# Minibinder substitutions against DinB

A phenylalanine on a loop marks the binding site on damage-inducible protein DinB from Bacillales, the target of this series of 68-residue minibinders. All structures and effects on binding described here came from a predictive model, not from experiments.

Target sequence: MYSSIAEFIEDWNQEAVSTQNVLDALTNDSLQQEVSSDDRTLGRIAWHIVTSTPGMLSEFGINVPQVENADYVPQSAKEIAGIFRRVSTDTGHAVKEQWTDAALKEEVNVFGRTMTKGTTLTLLVKHIIHHRGQMTVLMRQAGVRVPGIYGPAREEWVQIGMEAPSI

Starting binder: MSEELRREYEKIRDEILAEIHARYGISKEYHRERIDRGIRAAYDAGIPPSPELKEAVIAAYLAEIFLN

In silico complex, binder last:
């Protein structure tokens, strides 16, 4: 749980940049990658990150623009990534403008649970991290380059003159 | 089940679909089957039609579409 809005904004900016980098690496062809025909595609998971973020914020009690045509996954990877860039910016601004440090201890009922507003922001960040992890696996299966998240990706070690870890 | 009781559950279903559409712009047809299933489960469990049932079904469905 975040104890201050500034703490959330710092974490959100870091996670949003990493998520944006992953979304920016998508290609139109990669969007159809799936584990099976019964499971979400890479494009569907990416779109879920984009559309669920403002949806979750609205349910938490933050007024934020929703994504138009959320029912339909765009066929353009650039479109998905571009919409997240707007969503991530709107998220940081809306939380900073509408909530205070004191408000983070207030309770809300959301998704059938009682949690503090600070905990709802933790849930927002954990949710994106979870689905971003799903994306990186599917991106490897699709043959798309996966950017580093919390450290260099395999391909990035070579670019900085080092050998990648054996595992 | 009486026709009047069936109509009350159907009214709640239609209200849920309208509210989700108003909040998020998602088509009513897209969500109908999942909401119908939730309402039917409430009926089978003996939960009466009420504003509390409406709230619970909305909360569970939004958790599914946003969190999962």
């Amino acid at each position: 749980m975040y104890s201050s809005i500034a703490e959330f904004i710092e974490d959100w900016n870091q996670e949003a940049v990493s998520t944006q980098n992953v979304l920016d690496a998508l290609t139109n062809d990669s969007l159809q990658q799936e584990v099976s025909s019964d499971d979400r595609t890479l494009g569907r998971i990416a779109w879920h990150i984009v559309t669920s973020t403002p949806g979750m914020l609205s349910e938490f009690g933050i007024n934020v623009p929703q994504v138009e045509n959320a029912d339909y996954v765009p066929q353009s990877a650039k479109e998905i990534a571009g919409i997240f860039r707007r969503v991530s910016t709107d998220t940081g601004h809306a939380v900073k403008e509408q909530w205070t440090d004191a408000a983070l201890k207030e309770e809300v009922n959301v998704f059938g649970r009682t949690m503090t507003k600070g905990t709802t922001l933790t849930l927002l960040v954990k949710h994106i991290i979870h689905h971003r992890g799903q994306m990186t696996v599917l991106m490897r299966q699709a043959g798309v380059r996966v950017p580093g998240i919390y450290g260099p990706a395999r391909e990035e070690w070579v670019q900085i003159g080092m050998e990648a870890p054996s595992i | 089940m009486s026709e009047e009781l069936r109509r009350e559950y159907e009214k709640i279903r239609d209200e849920i679909l309208a509210e989700i559409h108003a909040r998020y712009g998602i088509s009513k047809e897209y969500h109908r089957e999942r909401i119908d299933r939730g309402i039917r489960a409430a009926y089978d469990a003996g939960i009466p039609p009420s504003p509390e049932l409406k709230e619970a079904v909305i909360a569970a469905y939004l958790a599914e579409i946003f969190l999962n």

In the starting complex, the binder's third helix lay against that phenylalanine, target Phe111. The end of its first helix met target Gly55, Ser58 and Glu59, and the following loop reached target Asp71. Each mutant was made from the best design so far and ranked against it.

## Ser27Thr and Ile65Leu

Binder Ser27, in the loop, hydrogen-bonded to target Asp71 through both backbone and side chain, while Ile65 in helix 3 grazed target His48. The mutant outperformed the start in silico, and both substitutions were carried forward. Thr27 kept the backbone bond, Leu65 remained peripheral, and binder Lys28 now packed against and hydrogen-bonded to Asp71. Branched threonine may have steadied the loop, although this pair alone could not assign credit.

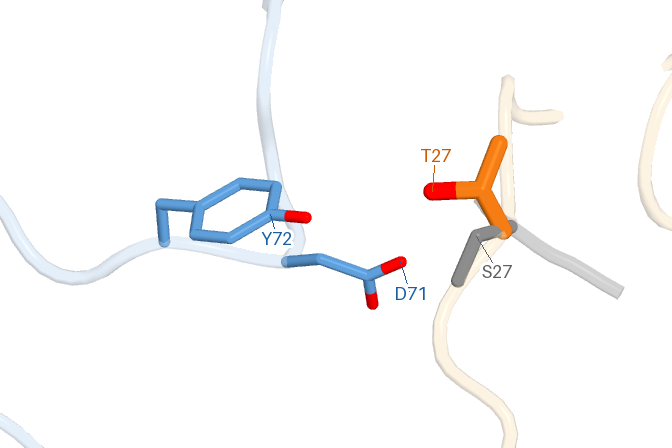
Ser27Thr, with the old side chain in gray, the new one in orange, and target Asp71 and Tyr72 in blue. Each close-up shows one of several predicted models, with close polar atoms joined by dashes; the description keeps to bonds found in a majority of the models.

## Tyr24Ser and Lys28Ile

Binder Tyr24, in helix 1, lay across target Gly55, Ser58, Glu59 and Gln66, hydrogen-bonding to Glu59 and the Gly55 backbone. Loop residue Lys28 engaged target Asp71 and Tyr72. Predicted affinity was far lower. Neither replacement held a steady contact, and binder His31, Ala59 and Leu62 also lost contacts, suggesting that the disruption spread across the interface.

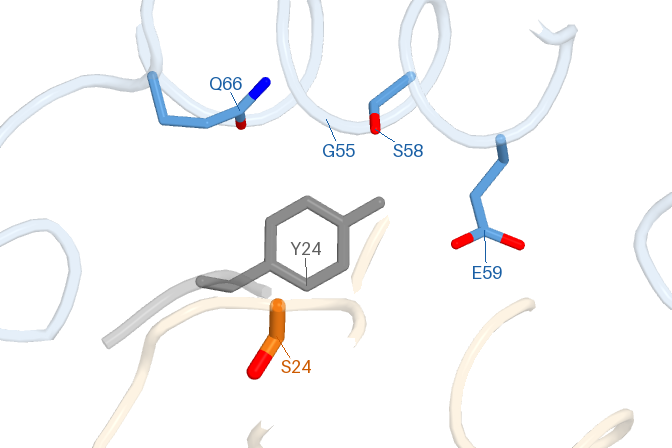
Tyr24Ser beside target Gly55, Ser58, Glu59 and Gln66.

## Arg23Asn and Ala59Trp

Binder Arg23 in helix 1 formed a salt bridge with target Glu59, and binder Ala59 in helix 3 rested on target Phe111. The result was a predicted loss. Trp59 spread over target Val110, Phe111 and Gly112, but Asn23 only brushed target Gln66, and binder Tyr24 stopped packing against Gly55. The wider tryptophan contact may have failed to offset the missing salt bridge, or its bulk may have shifted the binder.

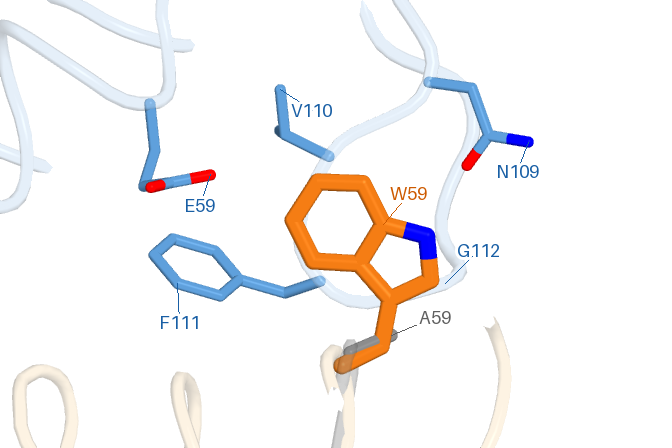
Ala59Trp with target Glu59, Asn109, Val110, Phe111 and Gly112.

## Tyr24His

Here the binder tyrosine spanning target Gly55, Ser58, Glu59 and Gln66 was changed alone. By the model, this mutant was less likely to bind. His24 still touched Gly55 and hydrogen-bonded to Glu59, but lost Ser58, Gln66 and the bond to the Gly55 backbone. The smaller ring probably lacked the reach of tyrosine and its hydroxyl.

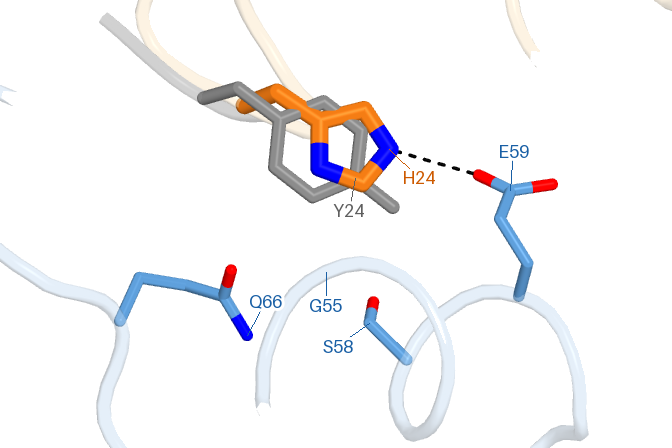
Tyr24His near target Gly55, Ser58, Glu59 and Gln66.

## Arg23Ile and Phe66Ile

Binder Arg23 paired with target Glu59. Phe66, in helix 3, nestled among target Ser52, Gly55, Met56, Glu59 and Phe111, its backbone hydrogen-bonded to target His48 and His127. A large predicted loss followed, and the model could not place the binder reliably. Isoleucine offers neither a charge nor a flat ring, so either substitution could have been responsible.

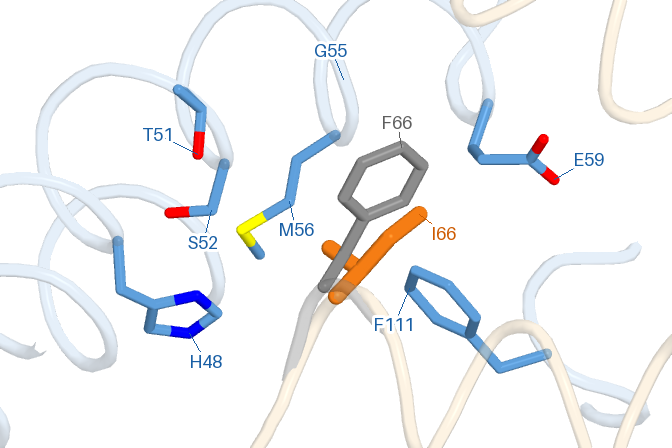
Phe66Ile among target His48, Ser52, Gly55, Met56, Glu59 and Phe111.

## Leu67His

At the end of helix 3, binder Leu67 sat against target Met56, Phe111 and Leu123, with a backbone hydrogen bond to target His127. The mutant underperformed in silico. His67 retained everything except the Met56 contact. A polar ring was probably a poorer match than leucine for this hydrophobic patch.

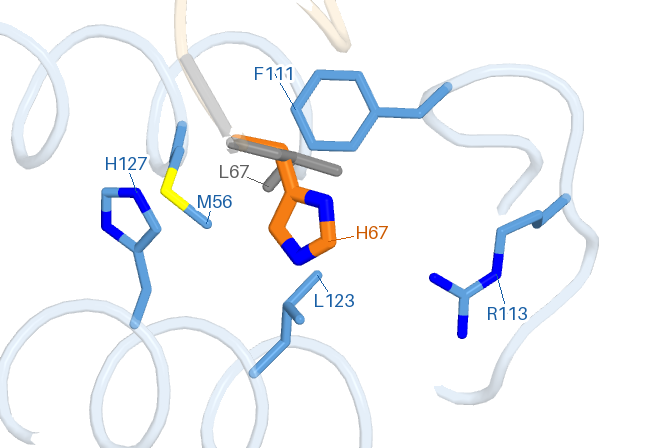
Leu67His with target Met56, Phe111, Arg113, Leu123 and His127.

## Arg23Tyr and Leu62Asn

Both binder positions met target Glu59, Arg23 through its charge and Leu62 by packing from helix 3, where it also touched target Phe111. The model rated this mutant much less likely to bind and gave no dependable arrangement for the complex. Losing the salt bridge, putting a polar amide beside Phe111, or both might explain this.

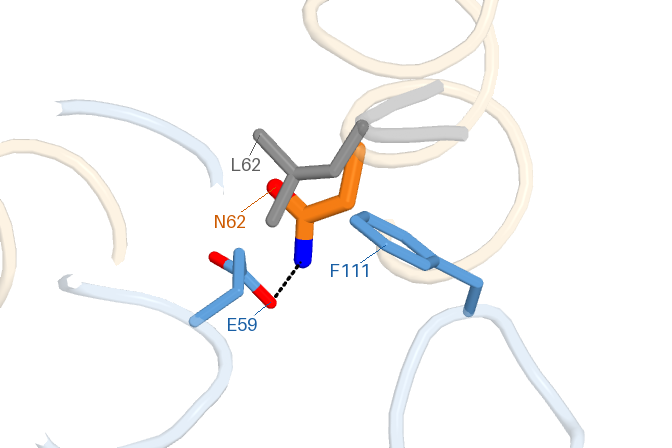
Leu62Asn beside target Glu59 and Phe111.

## Tyr24Val and Lys28His

Binder Tyr24 covered the target helix around Gly55 and Glu59, and Lys28 contacted target Asp71 and Tyr72. Predicted affinity fell sharply. The binder's placement was too uncertain for contacts to be read. Valine presumably could not replace the long, hydrogen-bonding tyrosine, though the effect of His28 was not separated.

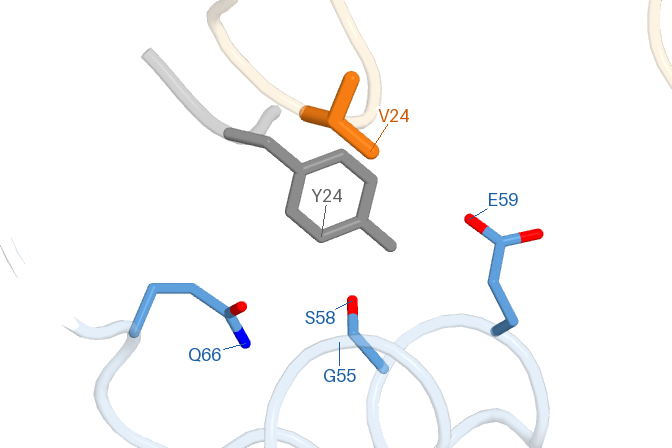
Tyr24Val with target Gly55, Ser58, Glu59 and Gln66.

## Leu62Ala

This substitution shortened the binder leucine lying against target Glu59 and Phe111. On its own, it produced a large predicted loss. Ala62 reached only Phe111, and binder Tyr24 no longer packed against target Gly55 or Gln66. Leucine's bulk likely filled the space between the target's helix and loop and helped seat the tyrosine.

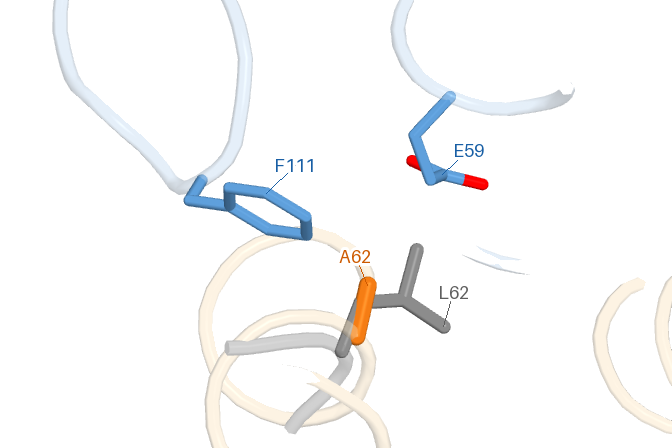
Leu62Ala near target Glu59 and Phe111.

## Arg23Lys and Tyr24Asn

These neighbors in binder helix 1 supplied the salt bridge to target Glu59 and the ring over target Gly55. The mutant fell far behind the best design so far in silico. Lys23 touched Glu59 without a salt bridge, Asn24 only skimmed the surface, and binder Lys28 lost a backbone bond to target Asp71. Keeping a positive charge and a polar group was apparently not enough without the original shapes.

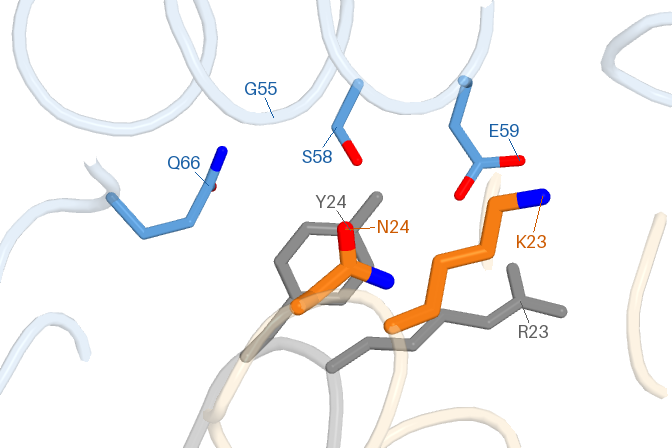
Tyr24Asn and Arg23Lys beside target Gly55, Ser58, Glu59 and Gln66.

## Asn68Arg

The binder's last residue, Asn68, hydrogen-bonded through its backbone to target Arg40 and His48. Predicted affinity was about the same, and the substitution was not kept. Arg68 held the bond to Arg40 but not to His48. Because these contacts used the backbone, the side chain probably mattered little.

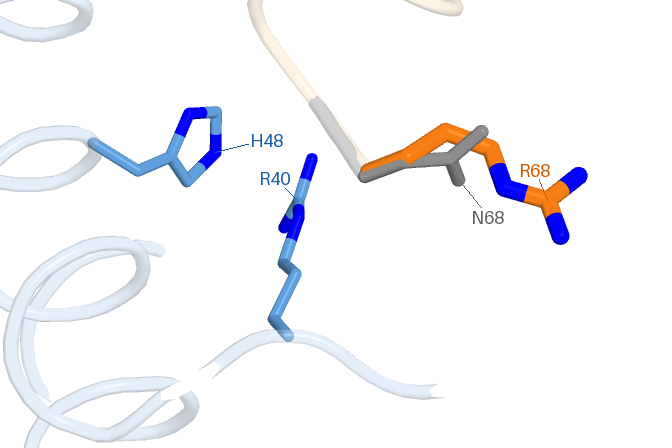
Asn68Arg with target Arg40 and His48.

## Ile58Lys

Binder Ile58, in helix 3, had no lasting contact with the target. Its replacement brought a predicted gain and was carried forward. Lys58 also stayed off the target, but binder Arg23 now packed against target Ser58 and hydrogen-bonded to its side chain and backbone. The effect may have been indirect, though the contacts did not show how.

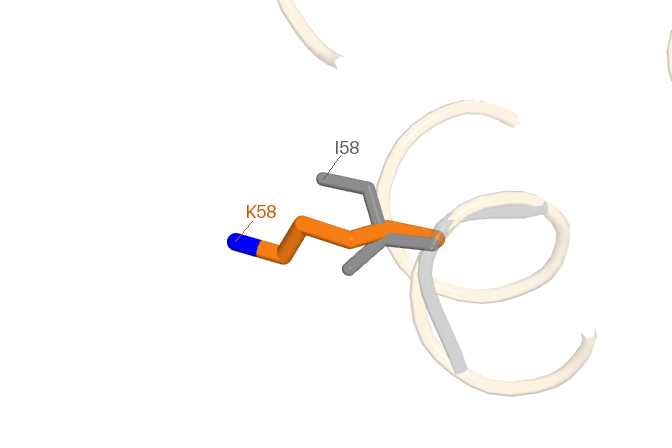
Ile58Lys, with no target residue close enough to draw.

## Leu65Ile

This substitution restored the starting residue at binder position 65, where leucine lightly touched target His48. The model saw essentially no change, so Leu65 stayed. Ile65 was equally peripheral; at target Asp71, binder His31 gained packing and Thr27 lost a side-chain hydrogen bond present in the best design so far. The tie suggested that Ser27Thr had supplied most of the first mutant's predicted gain.

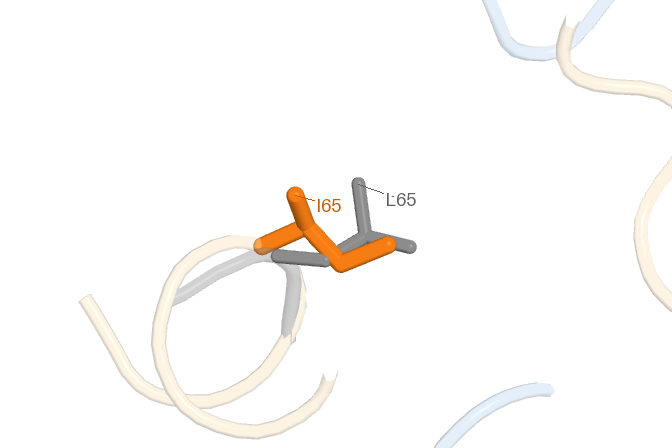
Leu65Ile, with no target residue within drawing range.

## Lys28Pro

Binder Lys28 hydrogen-bonded to target Asp71, partly through its backbone, and leaned against Asp71 and Tyr72. Computed affinity was lower, and Pro28 made no steady target contact. Proline lacks a backbone amide hydrogen and restricts loop shape, either of which could have broken the interaction.

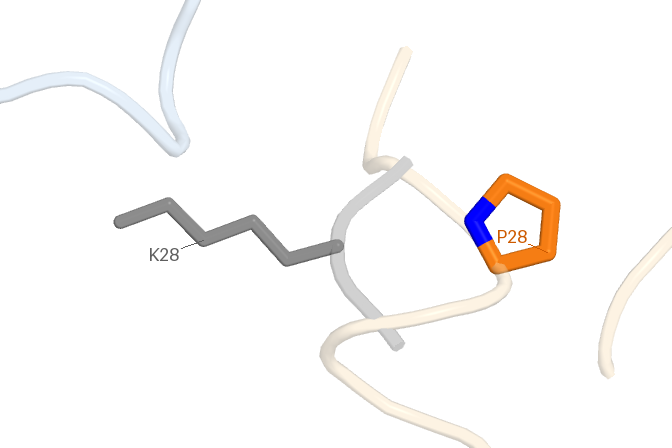
Lys28Pro, with the old binder laid onto the new pose and no target residue near enough to draw.

## Phe66Gln and Asn68Thr

The ring of binder Phe66 sat between target Phe111 and the helix bearing Met56, while the Asn68 backbone bonded to target Arg40 and His48. By the model, binding became far less likely, and no trustworthy complex emerged. Since position 68 had tolerated arginine, exchanging the hydrophobic ring for an amide was the likelier cause, although it was not tested alone.

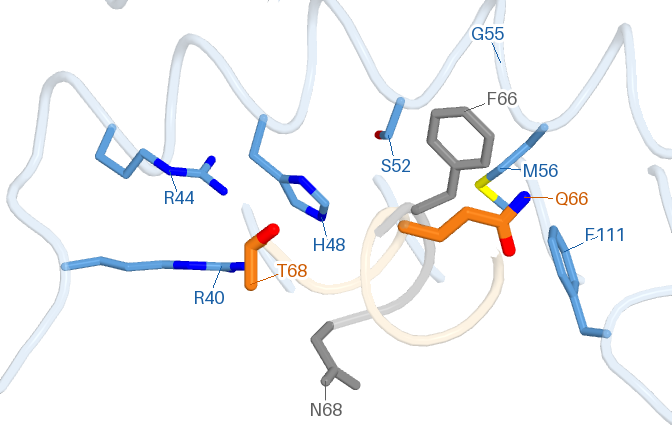
Phe66Gln and Asn68Thr laid onto the earlier design's pose, with target residues including Arg40, His48, Met56 and Phe111.

## Arg40Gln

The binder's own Arg40, in helix 2, made no persistent target contact. The mutant performed about equally in silico and was not retained. Gln40 likewise stayed clear of the target, which probably explained the tie, even though binder Thr27 lost its side-chain bond to target Asp71.

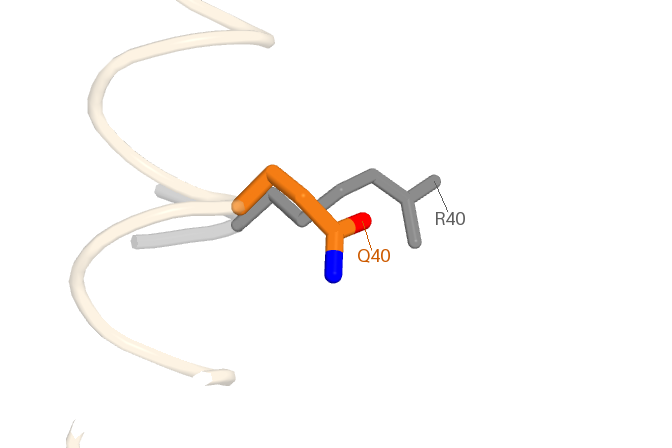
Binder Arg40Gln, with no target residue close enough to show.

## Ala18Glu and Thr27Ser

Binder Ala18 in helix 1 had no steady target contact, whereas Thr27 bonded to target Asp71 through backbone and side chain. The pair gave a predicted loss. Glu18 found no target partner, Ser27 kept only the backbone bond, and binder Lys28 lost its hold on Asp71. This mirrored the first mutant and fitted the idea that threonine organized the loop, though Glu18 may have contributed.

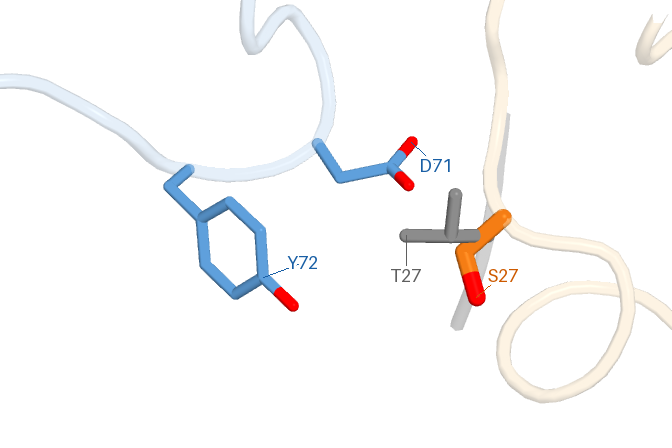
Thr27Ser beside target Asp71 and Tyr72.

## Lys28Asn

Binder Lys28 lay along target Asp71 and Tyr72, its side chain hydrogen-bonded to the Asp71 backbone. With asparagine there, predicted affinity was lower. Asn28 preserved its own backbone bond and packing with Asp71, but lost the side-chain bond and the Tyr72 contact. Together with the proline result, this suggested that lysine's length mattered.

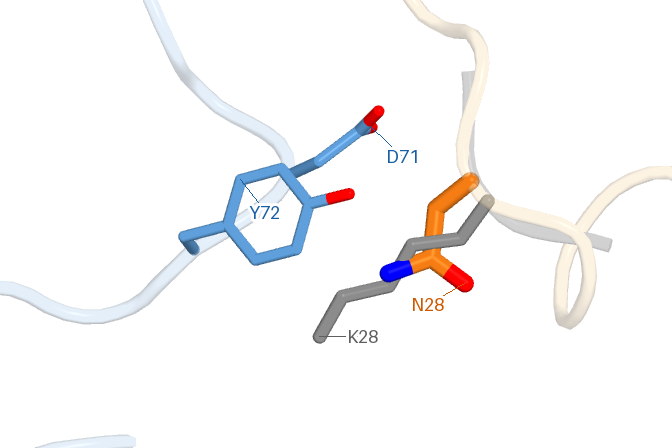
Lys28Asn with target Asp71 and Tyr72.

## Ser27Thr, Ile58Lys and Ile65Leu together

The best design overall carried these three substitutions. It far outperformed the start in silico, and its interface was predicted with confidence.

Final binder: MSEELRREYEKIRDEILAEIHARYGITKEYHRERIDRGIRAAYDAGIPPSPELKEAVKAAYLAELFLN

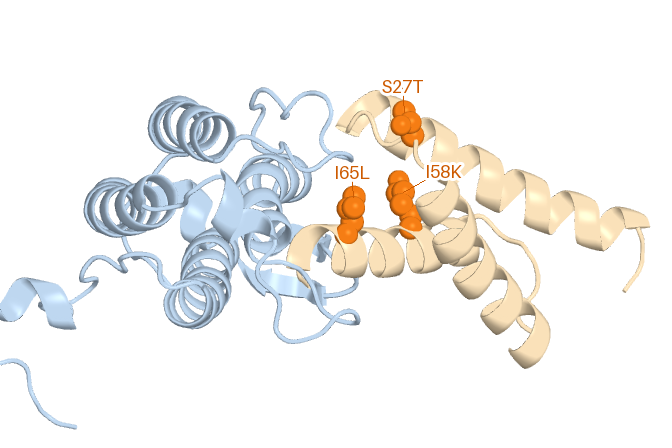
The final complex, with the target in pale blue, the binder in pale orange, and side chains that differ from the start as orange spheres.

## What DinB wants from a binder

The predictions favored hydrophobic side chains around target Phe111 and Met56: leucine at binder positions 62 and 67, and phenylalanine at 66. Shortening Leu62 or placing histidine at 67 lowered predicted affinity, while the evidence for Phe66 came only from paired substitutions.

Across target Gly55, Ser58 and Glu59, the model preferred binder Tyr24, whose ring packed while its hydroxyl hydrogen-bonded. Every mutant lacking binder Arg23 also did worse, but it was never changed alone, and in the final complex it engaged target Ser58 instead of Glu59. At target Asp71 and Tyr72, the favored binder loop had threonine at 27 and a long lysine at 28.

Off the interface, lysine was preferred to isoleucine at binder position 58, and positions 40, 65 and 68 tolerated the substitutions tried. The predictions argued against smaller residues at 24, proline or shorter side chains at 28, and small or polar replacements for Leu62, Phe66 and Leu67.